User: The target is a Rad60/SUMO-like domain-containing protein from Malvaceae, and the binder is a nanobody.

Target sequence: MTKIKGLSRVKEEDPIVVKVQGQTQANTLNYWMGRNTPLRFLMLDYCERTGAVFEYTRFHVDGLRISSTKTPHDLEMEDGDIIDANSNQSGG

Starting design: QVQLVESGGGSVQAGGSLRLSCAASGVTSSIREMGWFRQAPGKQREFVAAINSVTGSTYYADSVKGRFTITRDNAKNTMYLQMDSLKPEDTAVYYCNALALIRYGVLLEYWGQGTQVTVSS

A model of the two together, with the target as the first chain:
């Protein structure tokens, strides 16, 4: 994935685009972040903006649940990779 | 939370000019970069131009260099794309884009709704 010069002004070297997708298009957000930045910040912001409760929301890459303390580098993520966000719901 | 509203699209004959505007509102102090992308029917969205909101540096796709000029009005939080010497190949929906800092090392990408530019031969 080729980055557009001038739009890669995050202070981290070589930022990546991470797409977080929920159940609807309205709950799909694109983030640009450093490879060594914990995903916790992205996850917290996603929950705040979509109205999800962080403690009840699970995040997955390729079906594997990921910890908020991991970084894109830890998970070997590439530019444009997708994180799936799902609420941990009980029957209601 | 940042909102982007484009305006200035329309129809023009080849060789003509148009000026697009993108007004930003909301937490505009968080915006670090703004830019324009375009998408023609049946094609992938492509980069057109960008401006660094902090330094004012500008960047252009090769296909528009020398014909398009991106500027920013600091007082109005508005970015402009002056499009001169327009060609039929410039026909597309033009989208405003912004990257807003939410935390150190994390930016959220915002898009406008798009404005149609049609260049007839």
């Amino acid at each position: 994935m080729t980055k557009i010069k001038g739009l890669s002004r995050v202070k981290e070297e070589d930022p990546i685009v991470v797409k977080v997708q929920g159940q609807t298009q309205a709950n799909t957000l694109n983030y640009w972040m450093g490879r060594n930045t914990p995903l916790r910040f992205l996850m917290l912001d996603y929950c705040e903006r979509t109205g999800a409760v962080f403690e009840y929301t699970r995040f997955h890459v390729d079906g594997l649940r990921i910890s908020s303390t991991k970084t894109p580098h830890d998970l070997e993520m590439e530019d444009g990779d997708i994180i799936d966000a799902n609420s941990n719901q009980s029957g209601g | 939370q940042v909102q982007l509203v484009e305006s200035g699209g329309g129809s023009v004959q080849a060789g003509g000019s148009l000026r697009l505007s993108c007004a930003a509102s909301g937490v505009t102090s968080s915006i670090r970069e703004m830019g324009w992308f375009r998408q023609a029917p049946g094609k992938q969205r492509e980069f057109v131009a960008a401006i660094n909101s902090v330094t004012g540096s500008t960047y252009y796709a090769d296909s528009v260099k020398g014909r398009f000029t991106i500027t920013r009005d600091n007082a109005k939080n508005t970015m402009y794309l002056q499009m001169d010497s327009l060609k039929p190949e410039d026909t597309a929906v033009y989208y405003c884009n912004a990257l807003a800092l939410i935390r150190y090392g994390v930016l959220l990408e915002y898009w406008g709704q798009g404005t149609q530019v049609t260049v007839s031969s």

How does the nanobody sit?

Expert: The structures and binding changes described here are computed, not measured. Numbering runs sequentially along each chain.

CDR3 lies along a target strand, with binder Leu107 and Glu109 making backbone hydrogen bonds to target Trp32 and Asn30. Binder Leu99 and Leu107 rest against that tryptophan, Val106 against target Tyr31 and Met33, and Leu108 against target Tyr31 and Arg49. Binder Glu33, CDR2 and the framework meet the target's N-terminal loop.

User: In the binder, is the effect of methionine in place of Ala50, with threonine in place of Leu99, positive, negative or null?

Expert: Negative for predicted affinity. Ala50 touches target Leu7 and Leu99 touches target Trp32, but the mutant cannot be placed reliably. Crowding at the first site or reduced nonpolar cover at the second could be responsible.

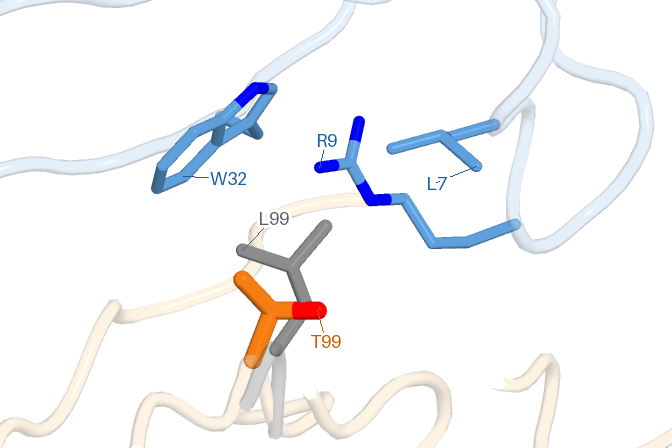
Threonine (orange) in place of Leu99 (gray), with target Leu7, Arg9 and Trp32 (blue). Only one of the repeated predictions is pictured each time, with dashes for its possible hydrogen bonds; the description keeps to bonds found in a majority of the models.

User: How does asparagine in place of Val106 stack up against the parent sequence?

Expert: Behind it on predicted binding. Valine nestles against target Tyr31 and Met33, whereas the mutant has no dependable pose. A polar amide probably suits these greasy neighbours poorly.

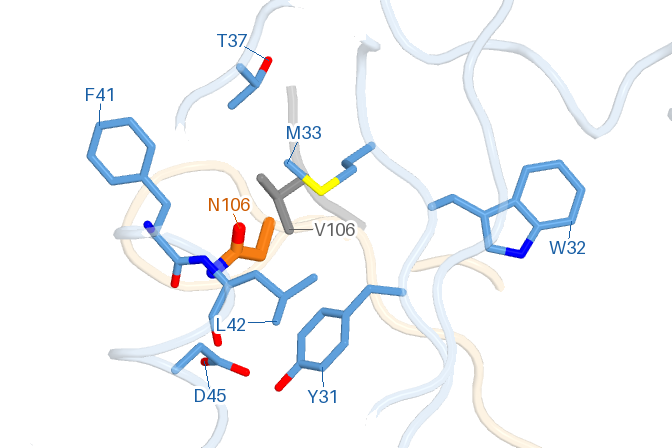
Asparagine in place of Val106, overlaid on the earlier pose, with target Tyr31, Met33 and Phe41.

User: Does isoleucine in place of Val106 sacrifice binding strength?

Expert: No, predicted strength improves, and this becomes the parent sequence. Isoleucine keeps target Tyr31 and Met33 and also reaches Thr37, Phe41 and Leu42, suggesting that its extra carbon fills space between strand and helix. Binder Tyr104 now meets target Phe41, though binder Gly105 loses a backbone bond to target Gly34.

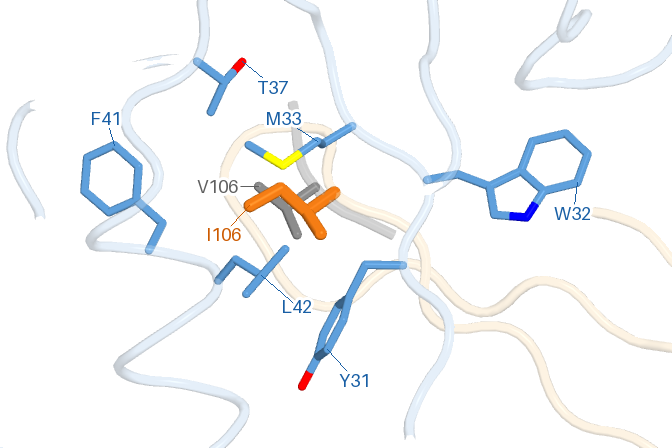
Isoleucine in place of Val106, with target Tyr31, Met33, Thr37, Phe41 and Leu42.

User: What effect does isoleucine in place of Tyr104 have on affinity?

Expert: A negative one, as modelled. Tyrosine leans on target Phe41, while isoleucine finds no lasting partner. Binder Gly105 regains its backbone bond, but that apparently cannot replace the aromatic contact.

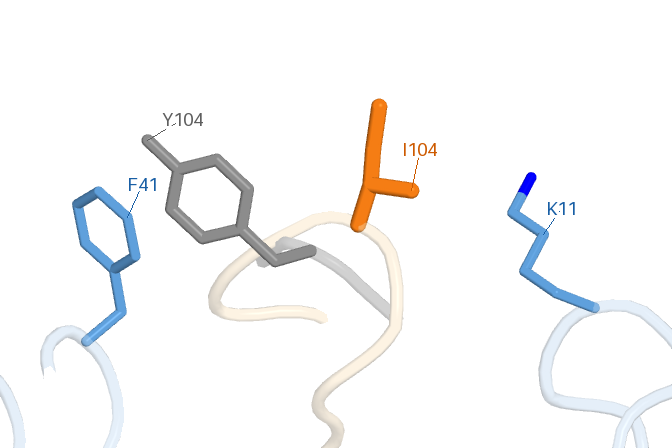
Isoleucine in place of Tyr104, with target Lys11 and Phe41.

User: How does a mutant with lysine in place of both Arg32 and Leu99 compare?

Expert: It trails the parent sequence in computed binding. Binder position 32 has no stable contact either way. Lys99 still touches target Trp32, and binder Leu108 gains target Leu29, so the contacts do not explain the decline.

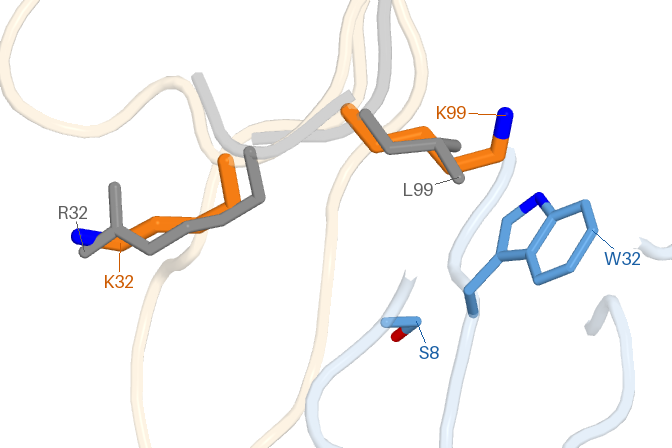
Lysine in place of Arg32 and Leu99, with target Ser8 and Trp32.

User: Does tryptophan in place of Glu33 cost binding strength?

Expert: Yes, a large loss is predicted. In CDR1, glutamate touches target Leu7 and hydrogen-bonds to the backbone of Ser8 and Arg9. The mutant's placement is uncertain, plausibly because a rigid indole fits badly and cannot accept those bonds.

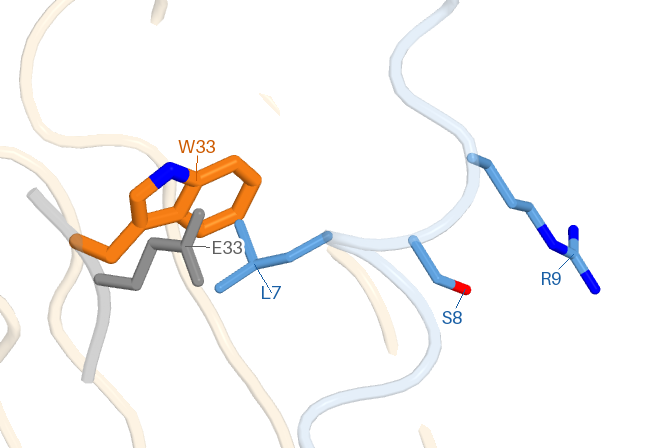
Tryptophan in place of Glu33, with target Leu7, Ser8 and Arg9.

User: Is histidine in place of Leu107 positive, negative or null for affinity?

Expert: Negative, by prediction. The backbone bond to target Trp32 survives, but packing against that residue goes, as does binder Tyr110's hydrogen bond to target Arg49. The more polar histidine seems a poorer partner for the indole.

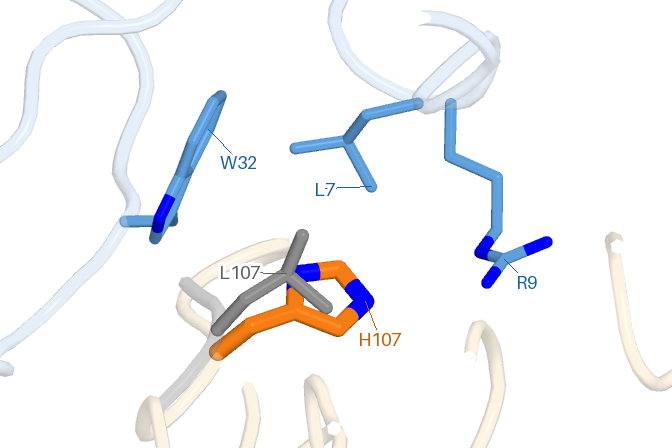
Histidine in place of Leu107, with target Leu7, Arg9 and Trp32.

User: Where does threonine in place of Glu109 stand against the parent sequence?

Expert: Far behind in predicted binding. Glutamate holds target Asn30 through backbone pairing, further hydrogen bonding and packing. No convincing pose emerges with threonine, which may lack the necessary reach or charge.

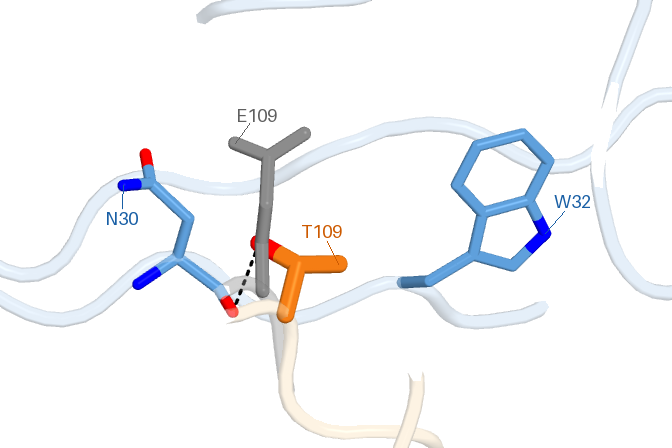
Threonine in place of Glu109, with target Asn30 and Trp32.

User: Does arginine in place of Glu33, with aspartate in place of Asn52, sacrifice strength?

Expert: No, modelled binding strengthens, and both swaps carry forward. The pose shifts: Arg33 trades glutamate's contacts for target Gly6, and binder Phe47 gains target Lys5. In CDR2, where Asn52 has no regular partner, Asp52 touches target Gly6 and hydrogen-bonds to Ser8's backbone and side chain. A carboxylate suits such donors, but neither swap can be credited alone.

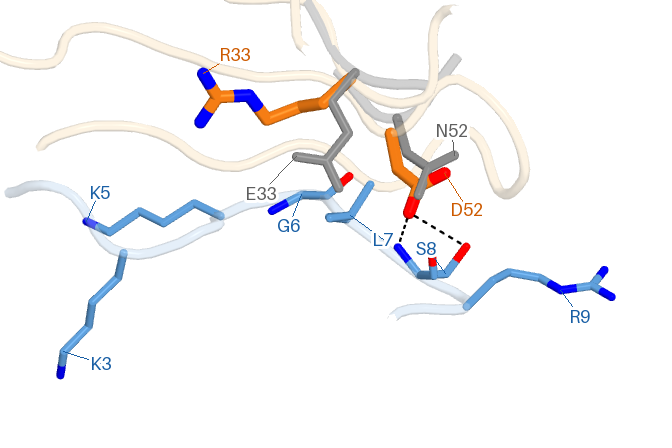
Arginine in place of Glu33 and aspartate in place of Asn52, with target Lys5, Gly6 and Ser8.

User: What is the effect of serine in place of Thr55 plus lysine in place of Glu109?

Expert: Strongly negative for expected affinity. Thr55 only grazes target Ser8, whereas Glu109 bonds to and lies against target Asn30 and Trp32. The mutant has no trustworthy pose. Charge reversal at 109 is the likelier cause, though it is not isolated.

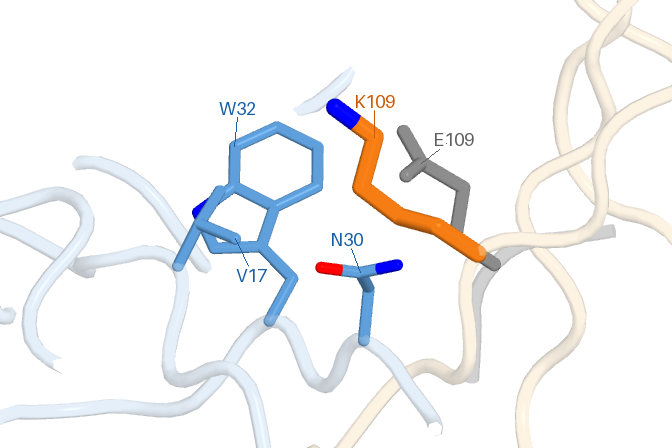
Lysine in place of Glu109, with target Val17, Asn30 and Trp32.

User: How does histidine in place of Thr55, with phenylalanine in place of Leu107, stack up?

Expert: Far behind the parent sequence on computed binding. His55 loses threonine's faint touch on target Ser8, while Phe107 retains backbone bonding and packing with target Trp32. The binder shifts, breaking its Asp52 bonds to target Ser8 and its Tyr59 contact with target Gly6. Either larger ring might displace it.

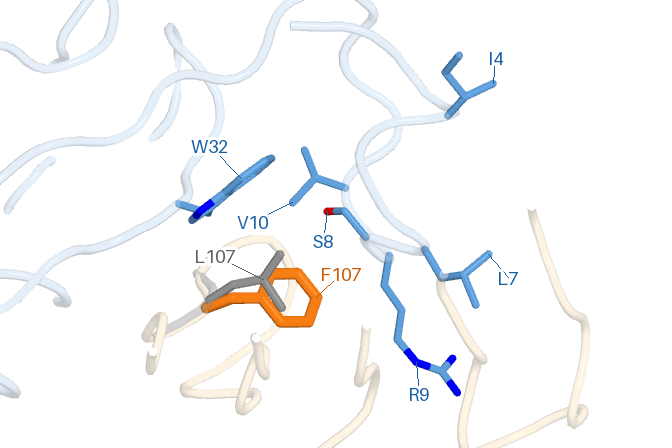
Phenylalanine in place of Leu107, with target Leu7, Ser8, Val10 and Trp32.

User: Does proline in place of Leu99 give up binding strength?

Expert: Yes, a great deal in the prediction. Proline still meets target Trp32, but the pose moves, and hydrogen bonds vanish from binder Asp52 to target Ser8 and from binder Tyr110 to target Arg49. Its constrained backbone may distort the base of CDR3.

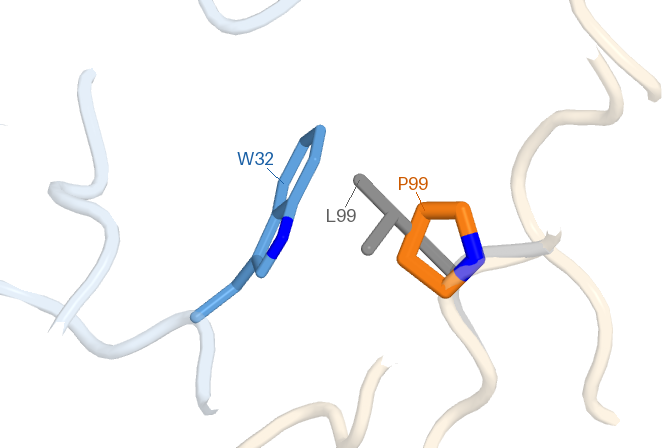
Proline in place of Leu99, with the old binder overlaid on the new pose beside target Trp32.

User: Is methionine in place of Tyr104 positive, negative or null?

Expert: Negative for modelled affinity. Methionine leaves target Phe41 and merely brushes Thr37. Binder Arg103 picks up Phe41 and binder Arg33 gains target Ile4, while binder Phe47 loses target Lys5. As with isoleucine here, hydrophobicity alone seems no substitute for tyrosine's ring.

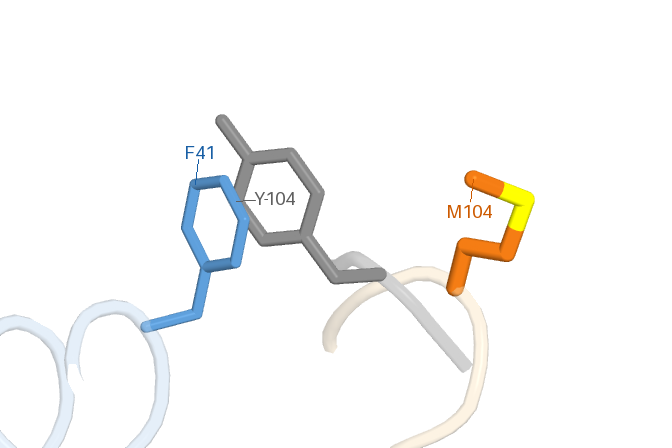
Methionine in place of Tyr104, with target Phe41.

User: How does tyrosine in place of Ile51, with tryptophan in place of Ile106, compare with the parent sequence?

Expert: Its predicted binding falls far behind. Ile51 hardly reaches target Gly6, but Ile106 sits among target Tyr31, Met33, Thr37, Phe41 and Leu42. Tryptophan may overfill that pocket, although an unresolved pose and paired swaps leave the cause open.

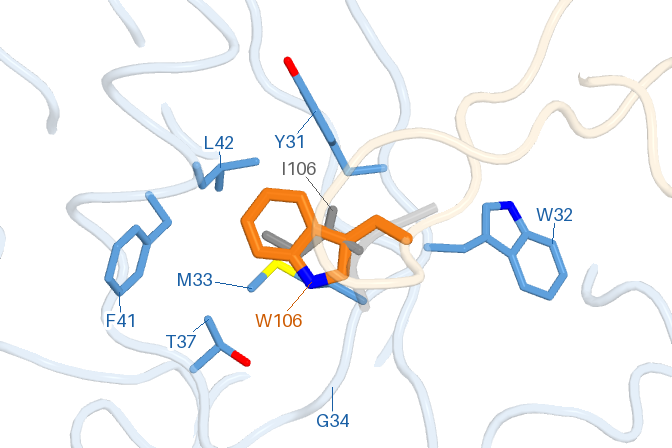
Tryptophan in place of Ile106, with target Tyr31, Met33, Phe41 and Leu42.

User: Does tyrosine in place of Leu107 sacrifice strength?

Expert: Yes, computed strength drops sharply. Tyrosine keeps the backbone bond to target Trp32 but not the packing. Binder Glu109 loses some of its hold on target Asn30, and binder Tyr110 its bond to target Arg49, although binder Arg33 and Arg103 gain target Leu7 and Phe41. Rings seem to fit here less well than leucine.

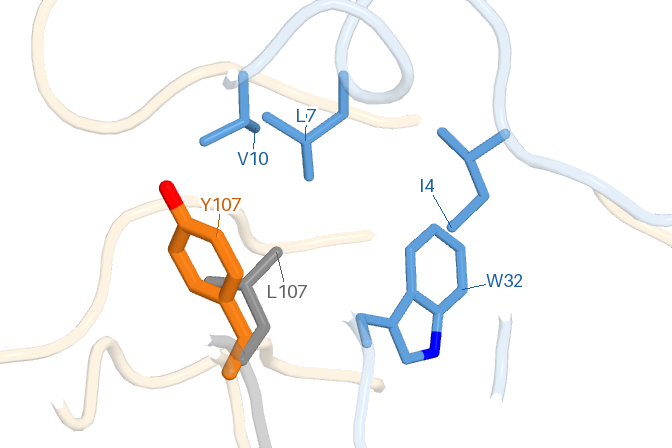
Tyrosine in place of Leu107, with target Ile4, Leu7, Val10 and Trp32.

User: What effect comes from threonine in place of Ile102 plus isoleucine in place of Leu108?

Expert: A positive one on predicted affinity, so both join the parent sequence. Thr102 keeps target Asp45 but releases Tyr31, while Ile108 adds target Leu29 to Tyr31 and Arg49. Binder Gln1 gains a hydrogen bond to target Arg49, binder Arg33 and Tyr104 reach target Leu7 and Leu44, and binder Ile106 leaves target Thr37. A polar neighbour for Asp45, broader packing along the strand, or both may help.

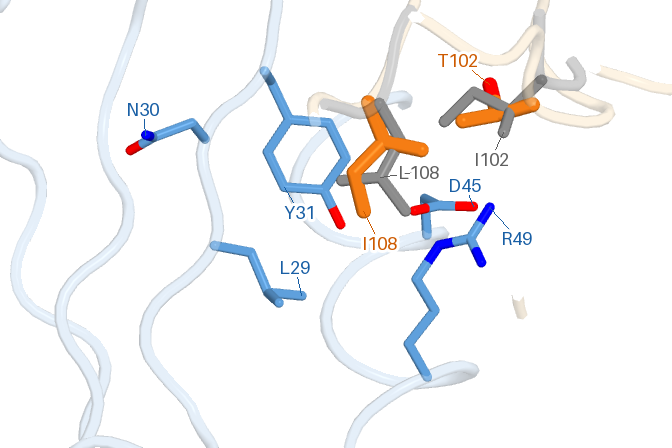
Threonine in place of Ile102 and isoleucine in place of Leu108, with target Leu29, Tyr31, Asp45 and Arg49.

User: How does proline in place of Leu107, with arginine in place of Ile108, stack up?

Expert: Far behind the parent sequence in expected binding, with no reliable placement. Proline lacks an amide hydrogen, which could disrupt the backbone pairing with target Trp32. Arginine brings positive charge where isoleucine meets target Leu29, Tyr31 and Arg49. Either could do the damage.

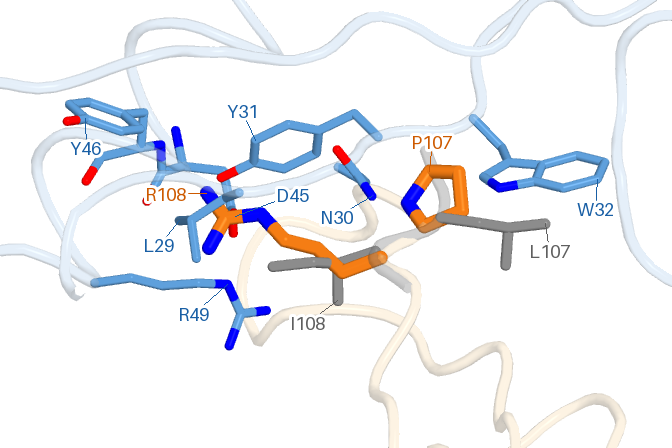
Proline in place of Leu107 and arginine in place of Ile108, overlaid on the earlier pose, with target Leu29, Tyr31, Trp32 and Arg49.

User: Which design comes out best overall?

Expert: The one carrying Arg33, Asp52, Thr102, Ile106 and Ile108. It is predicted to bind far better than the start, with a confidently modelled interface.

Final design: QVQLVESGGGSVQAGGSLRLSCAASGVTSSIRRMGWFRQAPGKQREFVAAIDSVTGSTYYADSVKGRFTITRDNAKNTMYLQMDSLKPEDTAVYYCNALALTRYGILIEYWGQGTQVTVSS

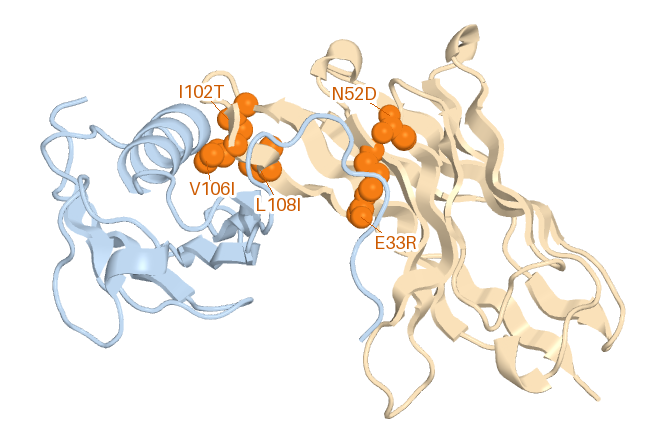
The whole final complex, with the target pale blue, the binder pale orange and side chains that differ from the start as orange spheres.

User: What does this target want from a binder?

Expert: The predictions favor a CDR3 whose backbone at 107 and 109 pairs with target Trp32 and Asn30. Around it, they prefer medium-sized aliphatic side chains: leucines at 99 and 107 against target Trp32, and isoleucine at 106 between strand and helix. They also favor glutamate at 109 for hydrogen bonding, and tyrosine at 104 against target Phe41. In the final model, that tyrosine hydrogen-bonds to target Glu48, which also forms a salt bridge with binder Arg103.

Other preferences are supported only as pairs: binder Arg33 with Asp52, whose carboxylate holds target Ser8, and small, polar Thr102 with nonpolar Ile108.

The predictions argue against asparagine at binder position 106, rings at 107, tryptophan at 33, proline at 99, and giving up the ring at 104 or the carboxylate at 109. Great bulk at 106 and positive charge at 99 or 108 also look unfavorable, though that evidence comes only from combined swaps.